Editing a minibinder against an SRPBCC domain-containing protein

Our target was an SRPBCC domain-containing protein from Bacillota.

Target sequence: MNVQYRTDNTHAHQTISIDITSNTSHVFKLLGTTTGIKQWFPELSFEEEREGSRLVFDLGNGQYEYFNITSYEPNNHIAFTWAEGNVDFILEDKGDTITLTFKESLPYMFQAIAKDFTGWYFQIQSVKKLAETGQPLSKSDFDFESKSKEVEESLK

Starting binder sequence: MSEEELEELNKKVEEFMQKMIDKKKKDGLTKEEAKEYLKEFLEETKGGESKVVLRIKIFLFFLLRD

A model of the two together, with the target as the first chain:
Amino acid sequence: MNVQYRTDNTHAHQTISIDITSNTSHVFKLLGTTTGIKQWFPELSFEEEREGSRLVFDLGNGQYEYFNITSYEPNNHIAFTWAEGNVDFILEDKGDTITLTFKESLPYMFQAIAKDFTGWYFQIQSVKKLAETGQPLSKSDFDFESKSKEVEESLK
Amino acid sequence: MSEEELEELNKKVEEFMQKMIDKKKKDGLTKEEAKEYLKEFLEETKGGESKVVLRIKIFLFFLLRD
Repeated sequence: MNVQYRTDNTHAHQTISIDITSNTSHVFKLLGTTTGIKQWFPELSFEEEREGSRLVFDLGNGQYEYFNITSYEPNNHIAFTWAEGNVDFILEDKGDTITLTFKESLPYMFQAIAKDFTGWYFQIQSVKKLAETGQPLSKSDFDFESKSKEVEESLK
Repeated sequence: MSEEELEELNKKVEEFMQKMIDKKKKDGLTKEEAKEYLKEFLEETKGGESKVVLRIKIFLFFLLRD
């Protein structure tokens, strides 16, 4: 797994590249369908599974927030807004494995960028484990505070 | 909202997030406890903006994954 951090005048960026022993069709269903995404991110669902539709974040108590689906290419690419930023999931078939490249870009006005990058760092690993074993990452498999401090240092 | 008011709110959000990290380490933190702490935070900050609520909810999801 490779992780790169980059900053520019307006945004911070995280790029994660991870190999998964699976196929693009299986992994894409985990990313691009309500049934799939709820297995590793229960608060999320899709209004419609297509470009131009919305992801729904369930805030609880009948409150919802919406993200715009900016790209939806079955087996290849899904992208959506993430608050004031964006995320991209890019699948590349390698034969016996696939490569998932995750790109996240957040503007500096976004509160707690390093914590959001840390969250997605573990969520991408959860997608890999789910695809390979049928189980997402468990709570005991990660140290959020330690990773968040490392990300803060990398964004300096 | 003024720049000073936004800056003060951001500081309170950072303090809240750090408080939740610390509580998880010390005693553990359940989703139900986090909801109560968030409710108290929102009352102290007079409801907060929906974008602030979203950011805190995303953070709590990441912190408290099952």

All the structures and effects we will discuss were predicted by a structural model and, however plausible, have not been verified by experiment.

The first design carried the binder edit Phe62→Tyr, and the modelled interaction got much weaker. From the binder's third helix, the phenylalanine had rested against the target's Phe41, Asp116, Gly119, Trp120 and Gln123. Tyrosine stayed in that pocket and even formed hydrogen bonds to Asp116 and Trp120. So why the loss? A buried hydroxyl needs room and has to shed its water, and the new bonds may not have repaid that cost.

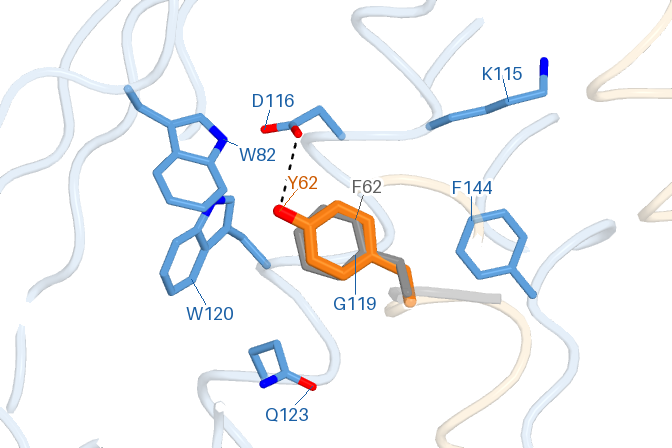
Phe62→Tyr near the target's Asp116, Gly119, Trp120 and Gln123, with the old side chain in gray, the new one in orange and target residues in blue. Here and below, any dashes link polar atoms that lie close in one sampled model; the text counts only contacts that most of the models share.

Going back to the starting binder, Arg55→Phe/Phe62→Gln gave a large predicted loss. Arg55, also on the third helix, had formed a salt bridge with the target's Glu84. Its replacement lay against the target's Phe110 and Gln111 but had no charge to offer. Meanwhile, Gln62 kept only Gly119 of the old pocket contacts. Either edit could have done the damage.

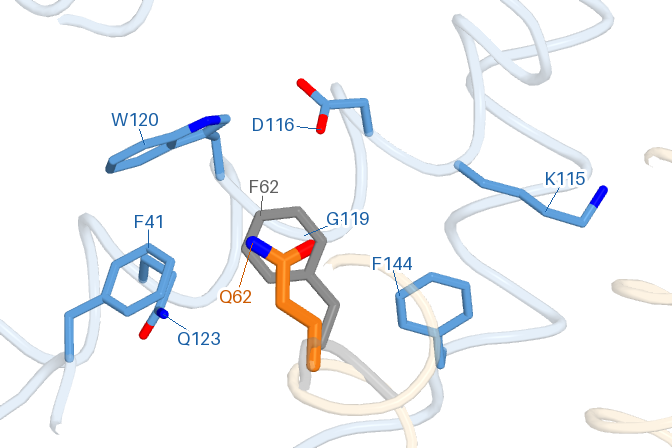
Phe62→Gln among the target's Phe41, Asp116, Gly119, Trp120 and Gln123.

With Arg55→Gln/Ile58→Asn, the modelled interaction was far weaker than at the start. The binder could not be placed reliably, so we have no new contacts to read. We do know that its Ile58 had sat against the target's aromatic Phe57 and Trp82. A polar asparagine plausibly suited those rings poorly, though the design also gave up the positive charge that had paired with the target's Glu84.

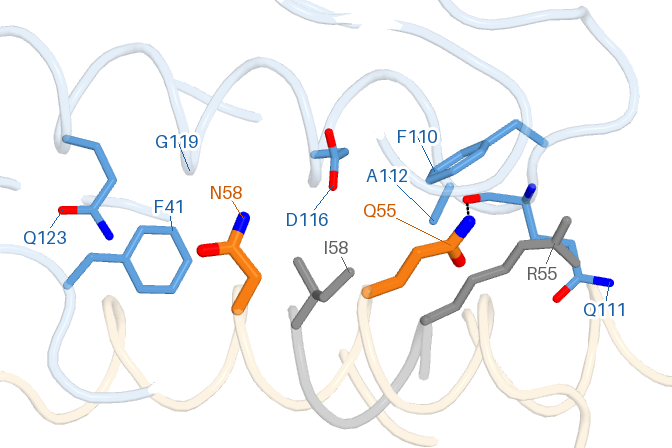
Arg55→Gln/Ile58→Asn with the target's Phe41, Phe110, Gln111 and Asp116.

The edit Phe59→Ile produced a large predicted loss. This third-helix ring had reached both Lys115 and Phe144 on the target. Isoleucine kept Lys115 and met Asp116, but no longer touched Phe144. Being hydrophobic was apparently not enough here, and the reach and flat face of the ring probably mattered.

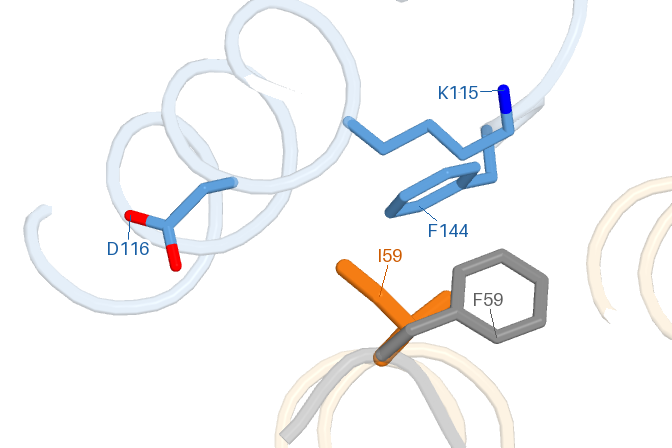
Phe59→Ile beside the target's Lys115, Asp116 and Phe144.

Next came Lys24→Glu/Val52→Thr, and the modelled interaction got stronger. Lys24, on the binder's first helix, had no lasting partner, whereas glutamate formed a salt bridge with the target's Lys139. Position 52, on the third helix, made no consistent contact before or after. The charge reversal is the more obvious explanation, but the edits arrived together and we cannot divide the credit. Both were carried forward in the best design so far.

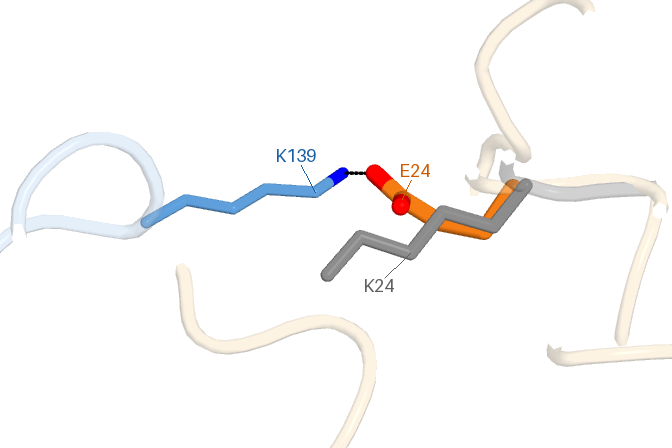
Lys24→Glu and the target's Lys139.

On that background, Leu64→Phe left the modelled interaction about the same. At the end of the third helix, leucine had only grazed the target's Lys139, and phenylalanine merely brushed Lys139 and Glu43. Elsewhere, the binder's Lys31 gained a salt bridge to the target's Glu43, while its Arg55 lost contact with the target's Gln111. The larger side chain seemed to find little to cover, and the edit was dropped.

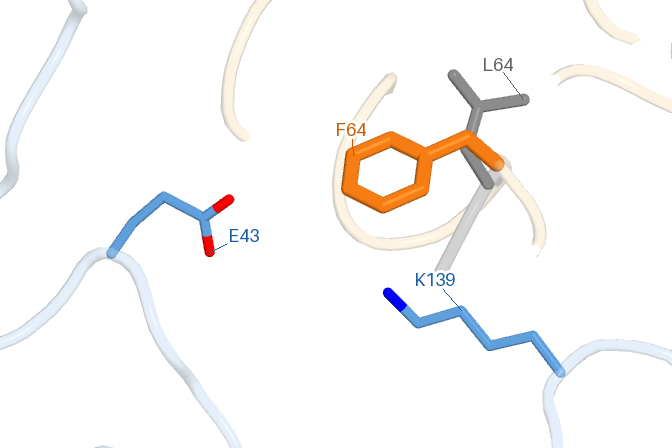
Leu64→Phe near the target's Glu43 and Lys139.

Asp22→Asn brought neither a predicted gain nor a loss. The aspartate, on the first helix, had been close to the target's Glu145, so you might have expected neutralizing it to help. Asparagine removed that meeting of like charges but hardly engaged Glu145, and the binder's Leu54 lost touch with the target's Ala83. Perhaps the repulsion had been mild all along. Asp22 stayed.

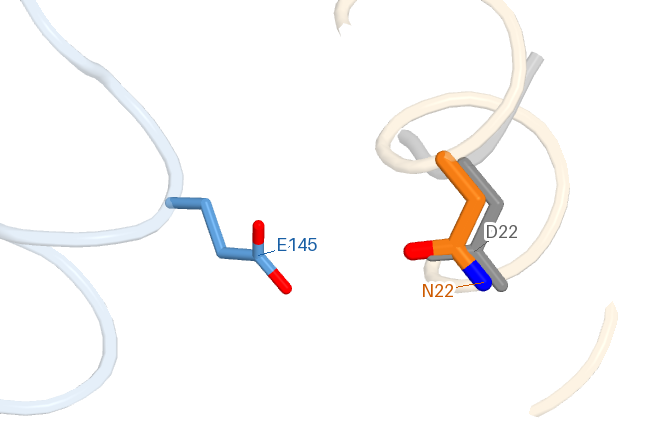
Asp22→Asn next to the target's Glu145.

One position away, Ile21→Arg weakened the modelled interaction sharply. Isoleucine had nestled among the target's Lys115, Phe144 and Glu145. Arginine kept only Phe144 and made no salt bridge to Glu145. The binder also lost a hydrogen bond from its Gln18 to Glu145, and the contact between its Phe59 and Phe144. That suggests the compact hydrophobic side chain had helped to seat both helices on this patch.

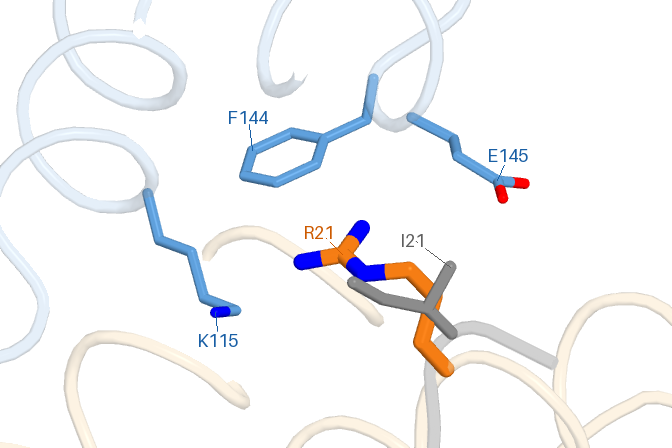
Ile21→Arg with the target's Lys115, Phe144 and Glu145.

The design with Phe61→Ala showed a predicted gain. From the third helix, the ring had touched the target's Phe41, Pro42, Glu43 and Gln123, and alanine retained only Glu43. Elsewhere, the binder's Lys31 gained a salt bridge to that glutamate. The contacts don't fully explain this result, since the same bridge had appeared with Leu64→Phe to no net benefit. Possibly the ring had been crowding the site. Ala61 joined Glu24 and Thr52 in the best design so far.

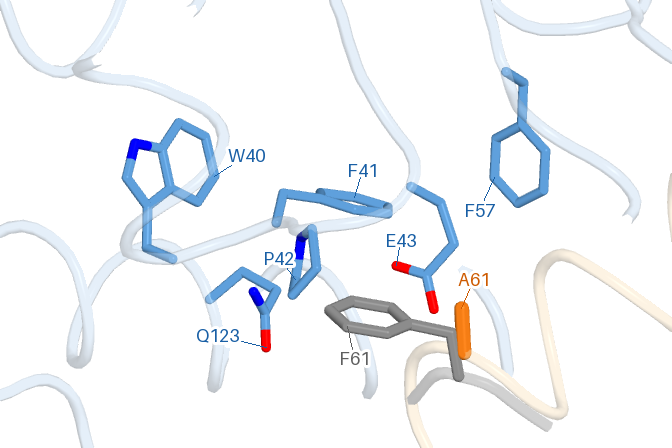
Phe61→Ala beside the target's Phe41, Pro42, Glu43 and Gln123.

Building on that, Glu24→Trp/Ile58→Trp led to a large predicted loss. Trp24 gave up the salt bridge and only skimmed the target's Lys139. Trp58 kept the target's Phe57 and Trp82, added Phe41 and Gln123, and formed a hydrogen bond to Asp116. Other contacts shifted as well, with the binder's Ile21 leaving the target's Lys115 and its Lys31 leaving Glu43. The lost charge pairs, the bulk at position 58, or both may have outweighed the added contacts.

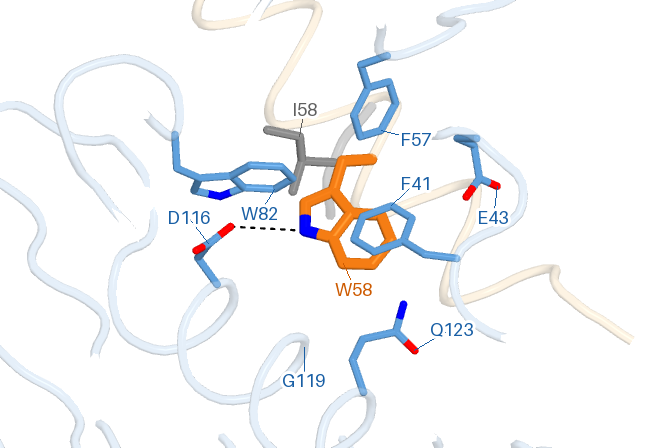
Ile58→Trp among the target's Phe41, Phe57, Trp82, Asp116 and Gln123.

After Glu14→Ser, the modelled interaction was essentially unchanged. This first-helix glutamate had touched the target's Ala112 and formed a salt bridge with Lys115, but it also lay near the target's negative Glu152. Serine made no lasting contact at all. An attraction and a repulsion went away together and may have roughly cancelled. The edit was not kept.

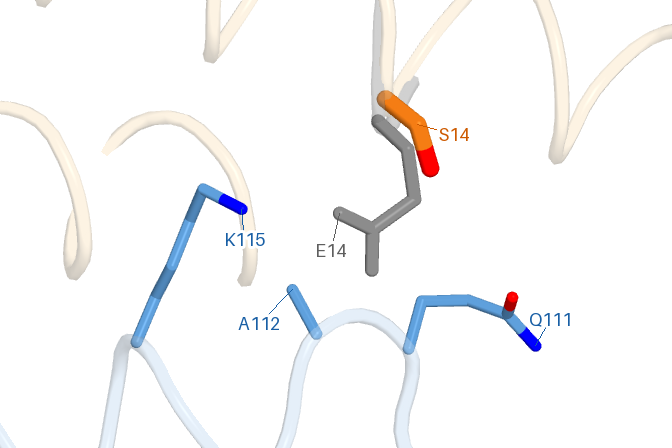
Glu14→Ser near the target's Gln111, Ala112 and Lys115.

Arg55→His strengthened the modelled interaction. On the target, arginine had formed a salt bridge to Glu84 and a hydrogen bond to the backbone of Met109, while lying against Phe110 and Gln111. Histidine kept that packing and made hydrogen bonds to Glu84 and to both the side chain and backbone of Gln111. The binder's Thr52 now bonded to Gln111 too, and its Lys51 settled against Met109, although its Asn10 no longer packed against Gln111 and its Lys31 lost the bridge to Glu43. The shorter polar ring probably let the helix fit more snugly against these target loops. This became the best design so far.

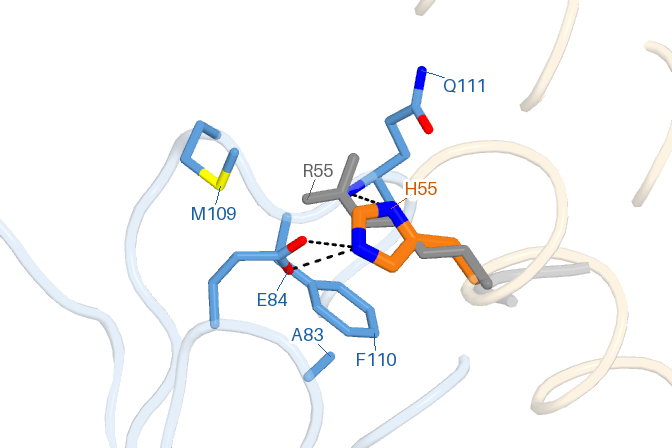
Arg55→His with the target's Glu84, Met109, Phe110 and Gln111.

At the binder's C-terminus, Asp66→Ser made no appreciable difference to the modelled interaction. Aspartate had made glancing contact with the target's Leu137 and Ser138, and serine was just as loosely associated with Lys139. This tail residue seemed to contribute little either way, and it remained aspartate.

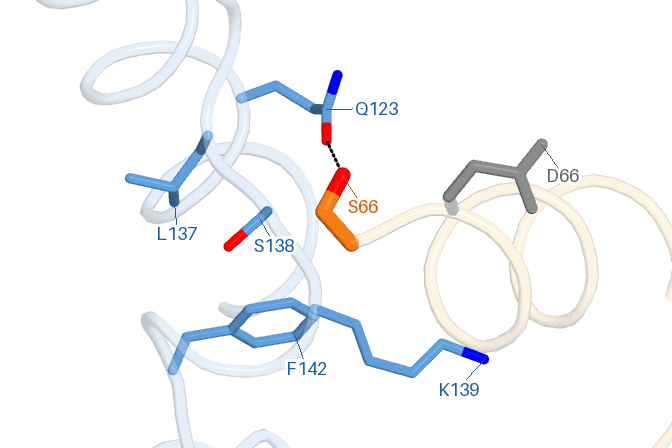
Asp66→Ser near the target's Leu137, Ser138 and Lys139, with the old binder laid onto the new pose.

For Ser50→Ala/Lys51→Arg, the modelled interaction held about level. Both positions lay early in the third helix. Neither serine nor alanine engaged the target consistently, and arginine leaned on the target's Met109 just as lysine had. One long, positive side chain apparently served as well as the other. Neither edit was carried forward.

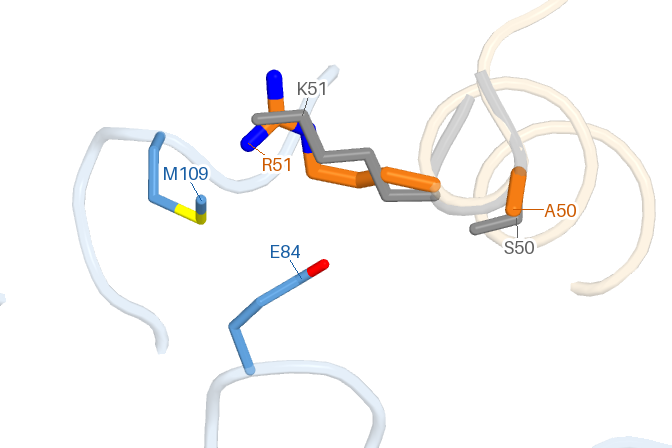
Ser50→Ala/Lys51→Arg with the target's Glu84 and Met109.

Phe62→Arg resulted in a predicted loss. In the target's pocket, arginine formed a salt bridge with Asp116 and a hydrogen bond with Gln123, but it gave up the ring's contacts with Phe41 and Trp120. The charge pair may have softened the blow. Still, taken with the tyrosine and glutamine designs, this suggests that the pocket preferred a nonpolar ring even though polar partners were available.

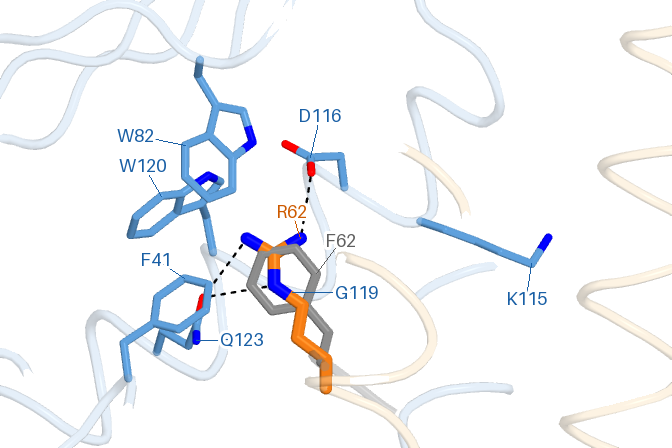
Phe62→Arg among the target's Phe41, Asp116, Trp120 and Gln123.

Ser2→Thr/Asn10→Asp yielded no real predicted change. Position 2, near the binder's N-terminus, had no regular partner in either form. On the first helix, aspartate preserved the hydrogen bond that asparagine had made to the target's Gln111, and the binder's Lys51 took over from its Thr52 in packing against that residue. It looked like an even trade, and the edits were left out.

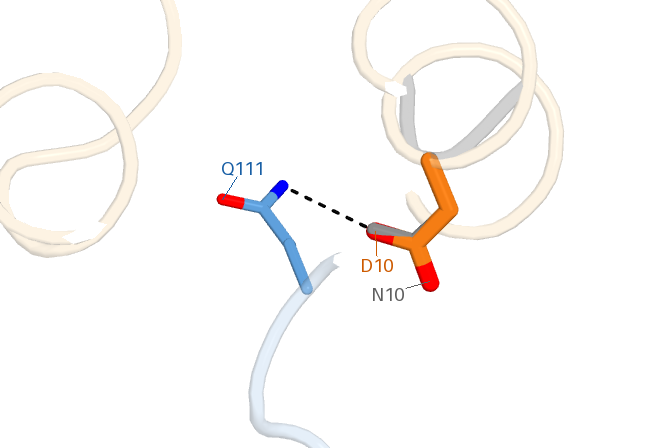
Asn10→Asp beside the target's Gln111.

The best design overall therefore carried Lys24→Glu/Val52→Thr/Arg55→His/Phe61→Ala, and its modelled interaction was far stronger than that of the starting binder, with a confidently predicted interface.

Final binder sequence: MSEEELEELNKKVEEFMQKMIDKEKKDGLTKEEAKEYLKEFLEETKGGESKTVLHIKIFLAFLLRD

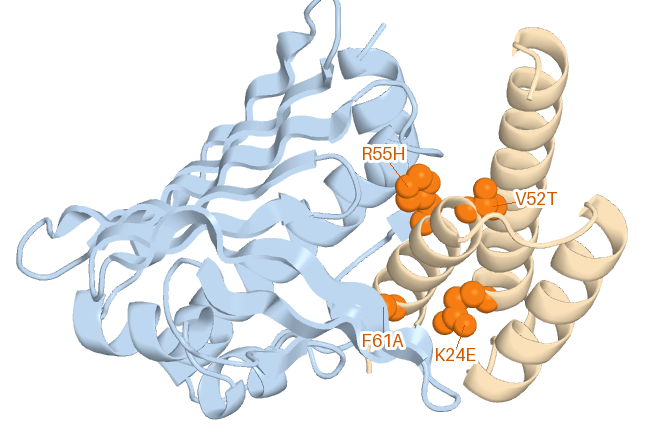
The whole final complex, with the target in pale blue, the binder in pale orange and the side chains that differ from the start as orange spheres.

So what did this target want from a binder? The predictions favored a well-fitted hydrophobic core, supplied mostly by the binder's third helix. That meant phenylalanine at 62 for the pocket lined by the target's Phe41 and Trp120, and phenylalanine at 59 for its Lys115 and Phe144, supported by the compact Ile21 from the binder's first helix. Isoleucine at 58 appeared to suit the target's Phe57 and Trp82, although it was only ever changed alongside another position.

Around that core, the predictions favored histidine at binder position 55, bonding to the target's Glu84 and Gln111, and a small alanine at 61. They also favored glutamate at 24 and threonine at 52, introduced together, which ended up paired with the target's Lys139 and Gln111 respectively. The edits tried at binder positions 2, 10, 14, 22, 50, 51, 64 and 66 made little difference. What the predictions argued against was adding polarity or charge at 62, putting a long charged side chain at 21, or giving up the ring at 59, even when the replacement offered new contacts of its own.